The target is a bacterial gamma-glutamylcyclotransferase.

Target sequence: MAMALVFQYGSNCLESQINSKDRLCGDAKFIEIAETVDDFVLAFDVWSTGRQCAASDILSSPGVKVWGVLYDVPDFLIERKTAAAQNRKSLDAIEGEGTNYKRETIDVRQHSGPIVKALTYRVRNPKPDLHTSLEYVGYIVDGLRERGVREDYIAQVKNLAATNNPAIATQVQEL

Starting nanobody (both chains are numbered sequentially, with no antibody scheme): EVQLVESGGGLVQAGGSLRLSCVASGIMKLKYVMAWYRQPPGNERDWVATILFDETYYADSVKGRFTVSRDNAKNTLYLQMNSLEPEDTATYYCWDVRYKIWGQGTLVTVSS

The two are predicted to dock like this:
């Protein structure tokens, strides 16, 4: 079975999110934590109607790196047509490719050292004045923590969320 | 409606110091990730420094000589430039990562 590498930096860092029954149903296989080779910063800049909050993105930002989770995903589950041929929901559909997000290829450095090319999803039209939610950020924090991402990066995620939405700033620091 | 305005540039002798400022207007707040770039005459823009909360990052060519900081109350980003060299001659720009906007630039000329 042909496989694709996928880098996740948002709620799908949490395995129970990406592998839920209405998503990839256990078919996303964890490989390793990784960081972006190119410079990005985590942002919350697209409205998710399903989440009722601003969802995550990565924006070009010199000097800064994003950590996330690298998954191996069956190739047929990436695009809508090939997934539908197997009566499955595609990752493109889950991520809103074609509307909110665009599938792109980026280089990531695995924690073990090697650089690989991975698919990821970036926001097409970022909006700077949207607010994320405590619940959504919790999925990111839980996903990163379950995989052992350093606490100083997790603290940065919390600080970015607190800056994005002052209404949750105290609570987000307690995650 | 959002604008970035750089100031503080000028002519300075080698070894001297300058402090650049970047002020945001409108609803824009300089709390997120901000960066300084510079464009030497006849060259491309080069990254200088980035500030992310209390974390700062610098290009190797300026490390130890330049300091980026911000005053949230004044909605102002600063670049303190010490031990200036003729190679630091450039137009300096601030950049906001979320709004993806540049200021107009402020010219720094370092004479030998």
């Amino acid at each position: 079975m042909a496989m694709a590498l996928v880098f996740q930096y948002g709620s799908n860092c949490l395995e129970s999110q990406i592998n839920s029954k209405d998503r990839l149903c256990g078919d996303a296989k964890f490989i390793e934590i990784a960081e972006t080779v190119d410079d990005f910063v985590l942002a919350f800049d697209v409205w998710s109607t399903g989440r009722q909050c601003a969802a995550s993105d990565i924006l070009s930002s010199p000097g800064v790196k994003v950590w996330g989770v690298l998954y191996d995903v069956p190739d047929f589950l990436i695009e809508r047509k090939t997934a539908a041929a197997q009566n499955r929901k595609s990752l493109d559909a889950i991520e809103g490719e074609g509307t909110n997000y665009k599938r792109e290829t980026i280089d990531v450095r695995q924690h073990s050292g090697p650089i690989v090319k991975a698919l990821t999803y970036r926001v097409r039209n970022p909006k700077p004045d949207l607010h994320t939610s405590l619940e959504y950020v919790g999925y990111i924090v839980d996903g990163l923590r379950e995989r052992g991402v350093r606490e100083d990066y997790i603290a940065q995620v919390k600080n970015l969320a607190a800056t994005n939405n002052p209404a949750i700033a105290t609570q987000v620091q307690e995650l | 409606e959002v604008q970035l305005v750089e100031s503080g540039g000028g002519l300075v002798q080698a070894g001297g110091s300058l402090r650049l400022s970047c002020v945001a207007s409108g609803i824009m707040k300089l709390k997120y990730v901000m960066a300084w770039y510079r464009q030497p005459p006849g060259n491309e823009r080069d990254w200088v420094a980035t500030i992310l909360f209390d974390e700062t990052y610098y290009a190797d060519s300026v490390k130890g000589r330049f300091t980026v900081s911000r005053d949230n109350a004044k909605n102002t980003l600063y670049l303190q430039m010490n031990s200036l060299e003729p190679e630091d001659t450039a137009t300096y720009y601030c950049w906001d990562v979320r709004y993806k906007i540049w200021g107009q630039g402020t010219l720094v000329t370092v004479s030998s």

All structures and outcomes here are computed predictions, and none comes from an experiment.

## Mutant 1: Phe53Leu

Carrying Phe53Leu, the binder is predicted to interact with the target more strongly than the starting design does. In CDR2, leucine lies against the same helical target residues as phenylalanine: Asn159, Leu160 and Thr163. Nearby, binder Lys31 gains contact with target Thr163, and binder Leu52 with target Val41. The smaller hydrophobic side chain may let its neighbours settle closer. This mutant becomes the current lead.

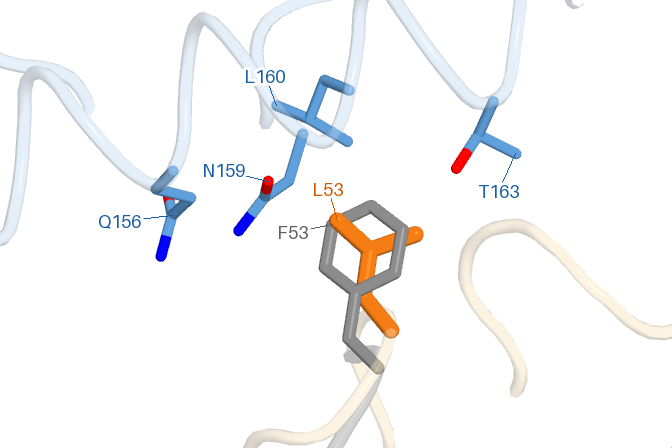
Phe53Leu beside target Gln156, Asn159, Leu160 and Thr163, with the old side chain in gray, the new one in orange and the target in blue. These views use one predicted model apiece and draw its polar contacts as dashes; the text follows the consensus of the predictions, so the two can differ.

## Mutant 2: Met34Asn

In silico, Met34Asn should not appreciably alter affinity for the target. Neither side chain at this CDR1 position makes a lasting contact with the target, which probably explains why a polar residue can replace a hydrophobic one. The current lead is unchanged.

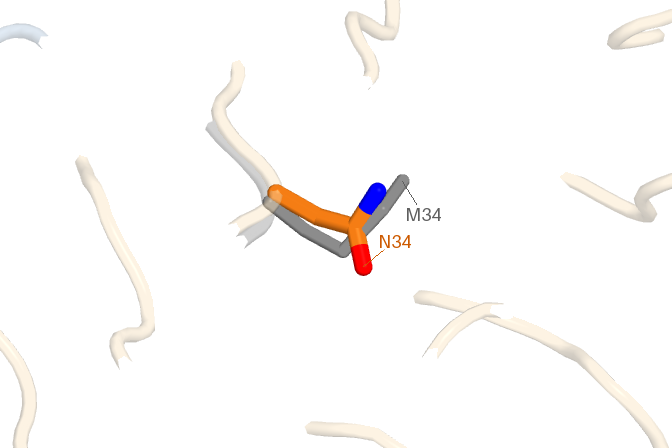
Met34Asn, with no target residue near enough to be drawn.

## Mutant 3: Tyr32Phe, Leu53Val, Tyr57Arg

For Tyr32Phe, Leu53Val and Tyr57Arg together, the computed call is no real difference. Without its hydroxyl, CDR1 residue 32 loses a hydrogen bond to the backbone of target Leu42, although the ring keeps target Leu160 and picks up Val41. The shorter Val53 no longer reaches target Thr163, and Arg57 in CDR2 retains target Gly63 but not Val64. Binder Leu52 also leaves target Val41.

These mostly lost contacts do not explain the level outcome. The swaps are not kept.

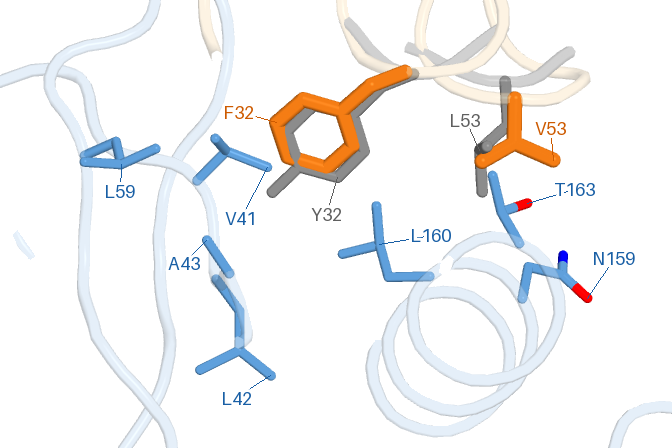
Tyr32Phe and Leu53Val with target Val41, Leu42, Asn159, Leu160 and Thr163.

## Mutant 4: Val97Tyr

There is reason to expect that Val97Tyr makes binding to the target much weaker. Valine in CDR3 rests against target Leu59 and Ser61, where a strand gives way to a loop. With tyrosine, no reliable binding arrangement emerges, so new contacts cannot be assigned. A plausible inference is that the site has too little room for the aromatic ring. Val97 stays.

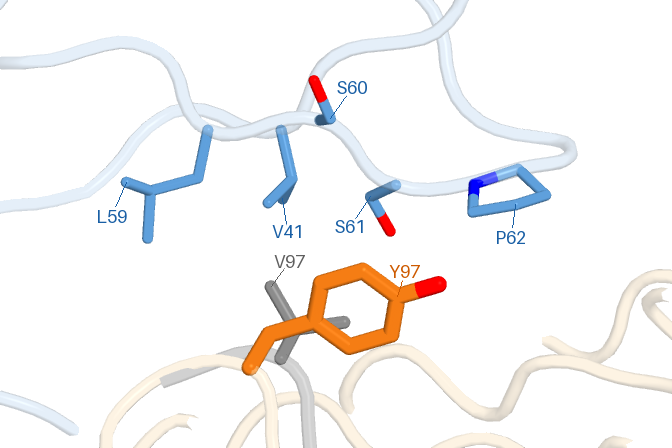
Val97Tyr near target Val41, Leu59, Ser60, Ser61 and Pro62.

## Mutant 5: Met34Asn, Leu53Val, Tyr57Arg

Next to the current lead, the Met34Asn, Leu53Val, Tyr57Arg variant is predicted to bind the target better. Asn34 remains out of contact, and Val53 covers target Asn159 and Leu160 without Thr163. Arg57 gives up the tyrosine's contact with target Val64 but adds a hydrogen bond to the backbone of Gly63, a natural role for a long hydrogen-bond donor beside a loop. Binder Leu52 trades target Val41 for Leu160.

Compared with mutant 3, this design keeps Tyr32 and adds Asn34, which was neutral alone. That hints at a value for the tyrosine hydroxyl, though the gain cannot be assigned to one swap. All three enter the current lead.

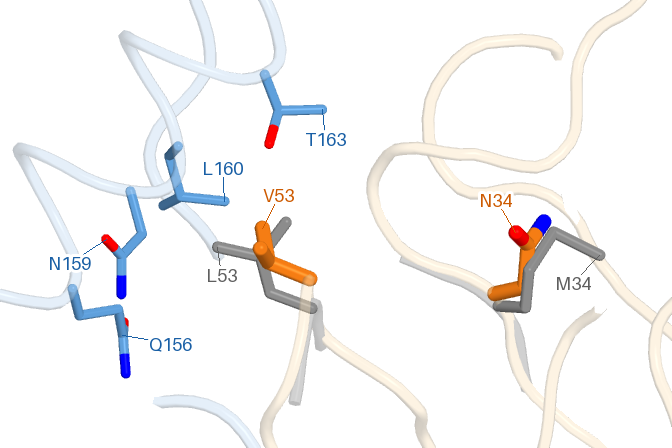
Leu53Val and Met34Asn, shown with target Gln156, Asn159, Leu160 and Thr163.

## Mutant 6: Tyr32Asp, Thr50Ser, Val53Pro

With Tyr32Asp, Thr50Ser and Val53Pro, the modelled interaction is far weaker than that of the current lead. In the lead, Tyr32 bonds to the backbone of target Leu42 and lies against Ala43, Leu160 and Thr163. Thr50 in CDR2 bonds to the backbone of target Pro62, and Val53 meets the helix.

The mutant cannot be placed on the target with confidence. A short, charged aspartate seems a poor substitute for a ring among largely nonpolar neighbours, but its effect is not isolated. The set is dropped.

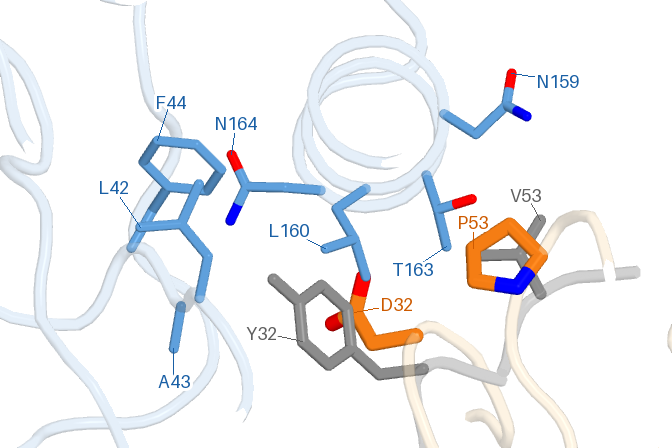
Tyr32Asp and Val53Pro near target Leu42, Ala43, Asn159, Leu160 and Thr163.

## Mutant 7: Ala35Tyr, Thr50Asp, Tyr99Leu

In silico, Ala35Tyr, Thr50Asp and Tyr99Leu should sharply lower affinity. Beforehand, Ala35 in CDR1 only grazes target Pro62, Thr50 bonds to that residue's backbone, and Tyr99 in CDR3 lies against target Pro128 while hydrogen bonding to Asp129.

The mutant's position on the target is too uncertain to read contacts from. Tyrosine may crowd the Pro62 loop, aspartate cannot normally donate a hydrogen bond to a carbonyl, and leucine has no polar group for Asp129. Any of these could contribute, and none of the swaps is retained.

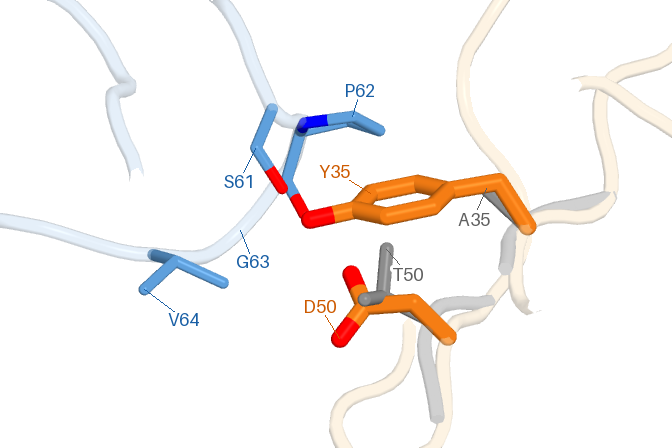
Ala35Tyr and Thr50Asp, overlaid on the earlier design's pose, beside target Ser61, Pro62, Gly63 and Val64.

## Mutant 8: Ala35Leu, Val53Pro, Arg98Met

The predicted call for Ala35Leu, Val53Pro and Arg98Met is better binding. Leu35 makes full contact with target Pro62, which alanine scarcely reached. Pro53 keeps target Asn159 and Leu160 and recovers Thr163. In CDR3, Met98 forgoes the arginine's hydrogen bond to the backbone of target Pro128 and instead lies against Pro128 and Asp45.

Elsewhere, binder Glu55 adds close contact with target Gln156, while binder Tyr37, Leu52 and Val97 lose target Pro62, Leu160 and Ser61, respectively. A better nonpolar fit may outweigh these losses, though the credit belongs to the set. The result also shows that Pro53 can be accommodated, despite mutant 6. All three swaps are carried forward as the current lead.

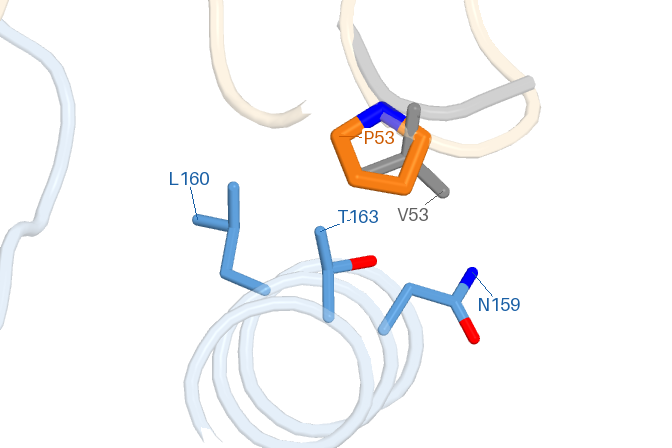
Val53Pro beside target Asn159, Leu160 and Thr163.

## Mutant 9: Tyr32Phe, Thr50Tyr, Glu55Phe

Tyr32Phe, Thr50Tyr and Glu55Phe together can be expected to make binding much weaker. In the lead, these positions hydrogen bond to the target's Leu42 backbone, Pro62 backbone and Gln156, respectively. No dependable complex is obtained for the mutant. Both phenylalanines lack hydrogen-bonding groups, and tyrosine is much bulkier than threonine, so lost polar anchors and crowding are both possible causes. The current lead stands.

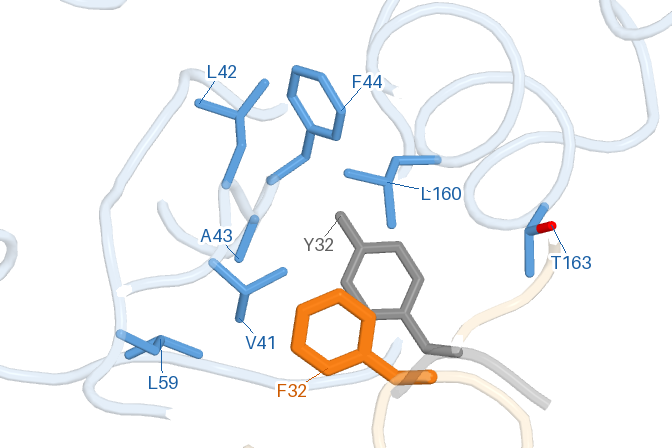
Tyr32Phe near target Val41, Leu42, Ala43, Leu160 and Thr163.

## Mutant 10: Pro53Leu, Glu55Asp, Tyr99Gln

Beside the current lead, the Pro53Leu, Glu55Asp, Tyr99Gln variant is predicted to bind worse. Leu53 touches the same helix residues as proline. Asp55 in CDR2, one carbon shorter than glutamate, loses steady contact with target Gln156, including the hydrogen bond. Gln99 stays against target Pro128 but does not bond to Asp129. Binder Tyr32 also loses target Ala43, and binder Met98 loses target Asp45.

The missing hydrogen bonds suggest that reach matters as well as polarity. The swaps are discarded.

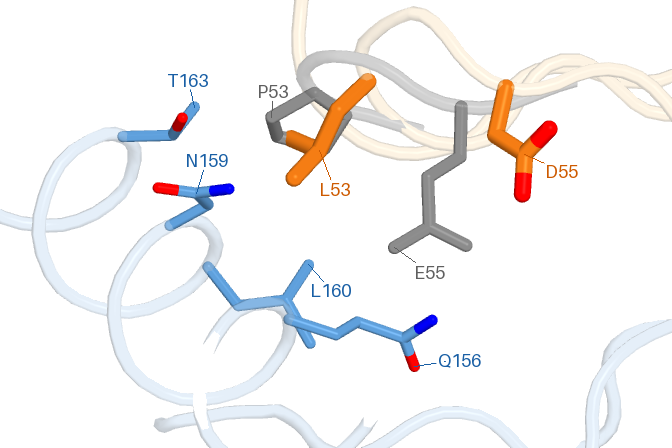
Pro53Leu and Glu55Asp with target Gln156, Asn159, Leu160 and Thr163.

## Mutant 11: Pro53Gly

Carrying Pro53Gly, the binder forms a weaker computed interaction than the current lead. Proline's ring covers target Asn159, Leu160 and Thr163, whereas glycine only brushes Thr163. Binder Lys31 loses target Thr163, although binder Tyr32 gains target Asn164. Removing the side chain probably leaves the helix face uncovered and may also loosen CDR2. Pro53 is kept.

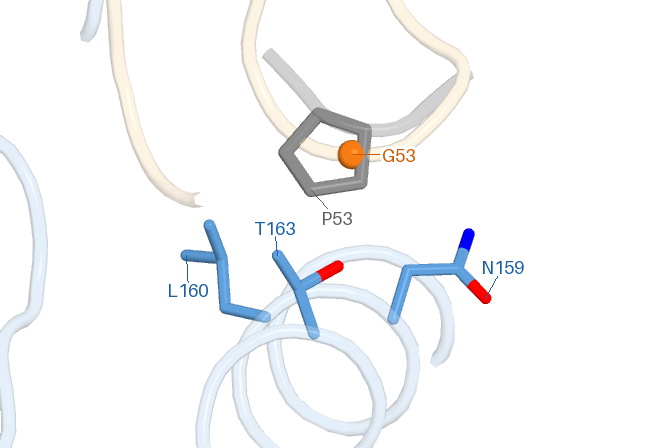
Pro53Gly beside target Asn159, Leu160 and Thr163.

## Mutant 12: Tyr32Phe, Pro53Arg, Arg57Pro

In silico, Tyr32Phe, Pro53Arg and Arg57Pro should lower affinity by a wide margin. Phe32 loses the bond to target Leu42 and contact with Thr163, while gaining Val41. Arg53 meets only Asn159 of the target helix. Pro57 still touches target Gly63 but cannot donate a hydrogen bond to it. Binder Lys31 leaves target Thr163, and binder Leu52 and Glu55 no longer lie against target Gln156; binder Met98 gains target Leu59.

Two lost backbone bonds and a thinner hold on the helix probably combine here. The current lead is retained.

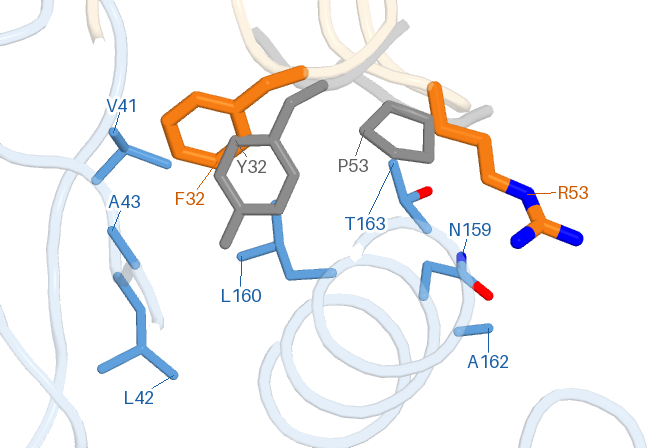
Tyr32Phe and Pro53Arg with target Val41, Leu42, Ala43, Asn159, Leu160 and Thr163.

## Mutant 13: Pro53Phe

For Pro53Phe, the computed call is worse binding. Phenylalanine reaches the same target residues as proline, but binder Glu55 sits less closely against target Gln156, and binder Met98 loses target Asp45. As in mutant 1, a smaller nonpolar residue is preferred to phenylalanine, perhaps because the large ring holds other parts of the binder away. Proline stays.

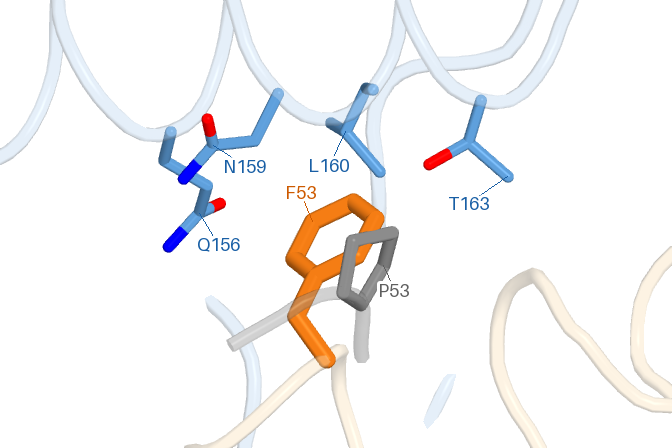
Pro53Phe beside target Gln156, Asn159, Leu160 and Thr163.

## Mutant 14: Lys31Glu

There is reason to expect that Lys31Glu makes binding neither stronger nor weaker. Both side chains at this CDR1 position rest against target Thr163. That partner is uncharged, which may be why reversing the charge matters so little. The swap is not adopted.

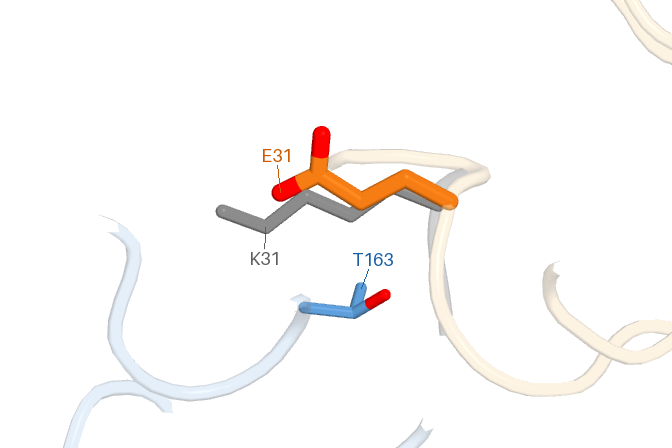
Lys31Glu beside target Thr163.

## Mutant 15: Thr50Ser, Arg57Ala, Tyr99Thr

Next to the current lead, the Thr50Ser, Arg57Ala, Tyr99Thr variant binds worse in the prediction. Ser50 preserves the hydroxyl and its bond to the backbone of target Pro62. Ala57 and Thr99 still touch target Gly63 and Pro128, respectively, but lose the hydrogen bonds to Gly63 and Asp129. Binder Glu55 loosens against target Gln156, and binder Met98 leaves target Asp45.

The shortened side chains at 57 and 99 are the likelier causes, though neither is tested alone. The lead is unchanged.

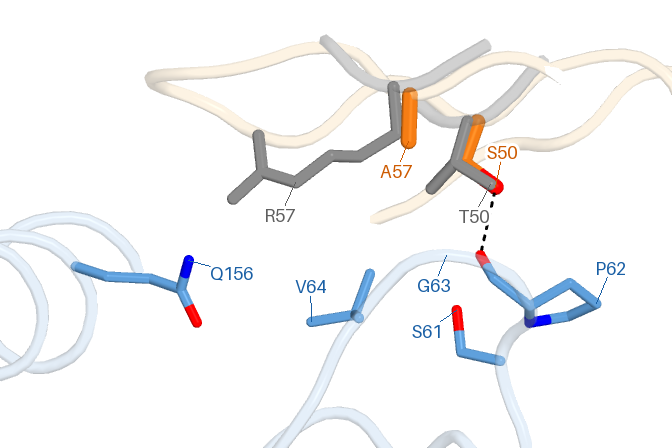
Arg57Ala and Thr50Ser with target Ser61, Pro62, Gly63, Val64 and Gln156.

## Mutant 16: Ile27Arg

Carrying Ile27Arg, the binder has a predicted interaction that roughly matches that of the current lead. Isoleucine in CDR1 makes only marginal contact with target Asp129, whereas arginine forms a salt bridge with it. The new contact does not show in the outcome, possibly because pairing the charges barely repays the cost of taking them out of water. The swap is not kept.

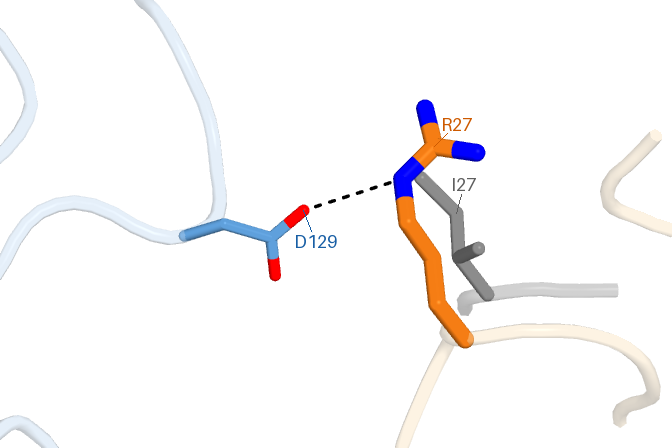
Ile27Arg beside target Asp129.

## Final design and target preferences

The best design overall is mutant 8, which differs from the start by Met34Asn, Ala35Leu, Phe53Pro, Tyr57Arg and Arg98Met. It is predicted to bind far better than the starting nanobody, and its interface is modelled with confidence.

Final sequence: EVQLVESGGGLVQAGGSLRLSCVASGIMKLKYVNLWYRQPPGNERDWVATILPDETRYADSVKGRFTVSRDNAKNTLYLQMNSLEPEDTATYYCWDVMYKIWGQGTLVTVSS

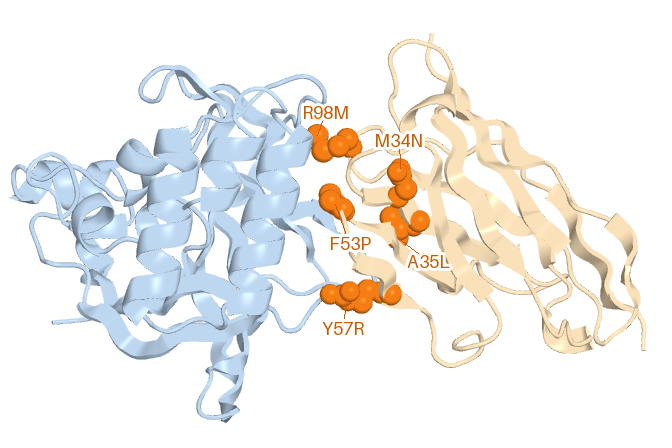
The final complex, with the target in pale blue, the binder in pale orange and the side chains that differ from the start as orange spheres.

On the target's helix, the predictions favor a compact nonpolar residue at binder position 53, covering Asn159, Leu160 and Thr163. Proline does better there than glycine or phenylalanine. Beside it, binder Leu52 meets target Val64 and Gln156, and Glu55 has the length to bond to Gln156. Binder Tyr32 links the helix to a target strand, with its ring against Ala43, Leu160 and Thr163 and a hydrogen bond to the Leu42 backbone.

At the target's Pro62 and Gly63, the favored arrangement pairs nonpolar contact from binder Leu35 and Trp47 with backbone hydrogen bonds from a small hydroxyl residue at 50 and arginine at 57. In CDR3, it uses a small hydrophobic residue at 97 against target Leu59, methionine at 98 against Asp45 and Pro128, and tyrosine at 99 to reach Asp129. Apart from positions 53 and 97, these preferences rest on grouped swaps or modelled contacts alone.

The predictions argue against tyrosine at binder position 97 and, less specifically, against combinations that put tyrosine at 35 or 50 or strip hydrogen bonds from 32, 55, 57 and 99. The single swaps tried at 27, 31 and 34 offer no predicted gain, even when one adds a salt bridge.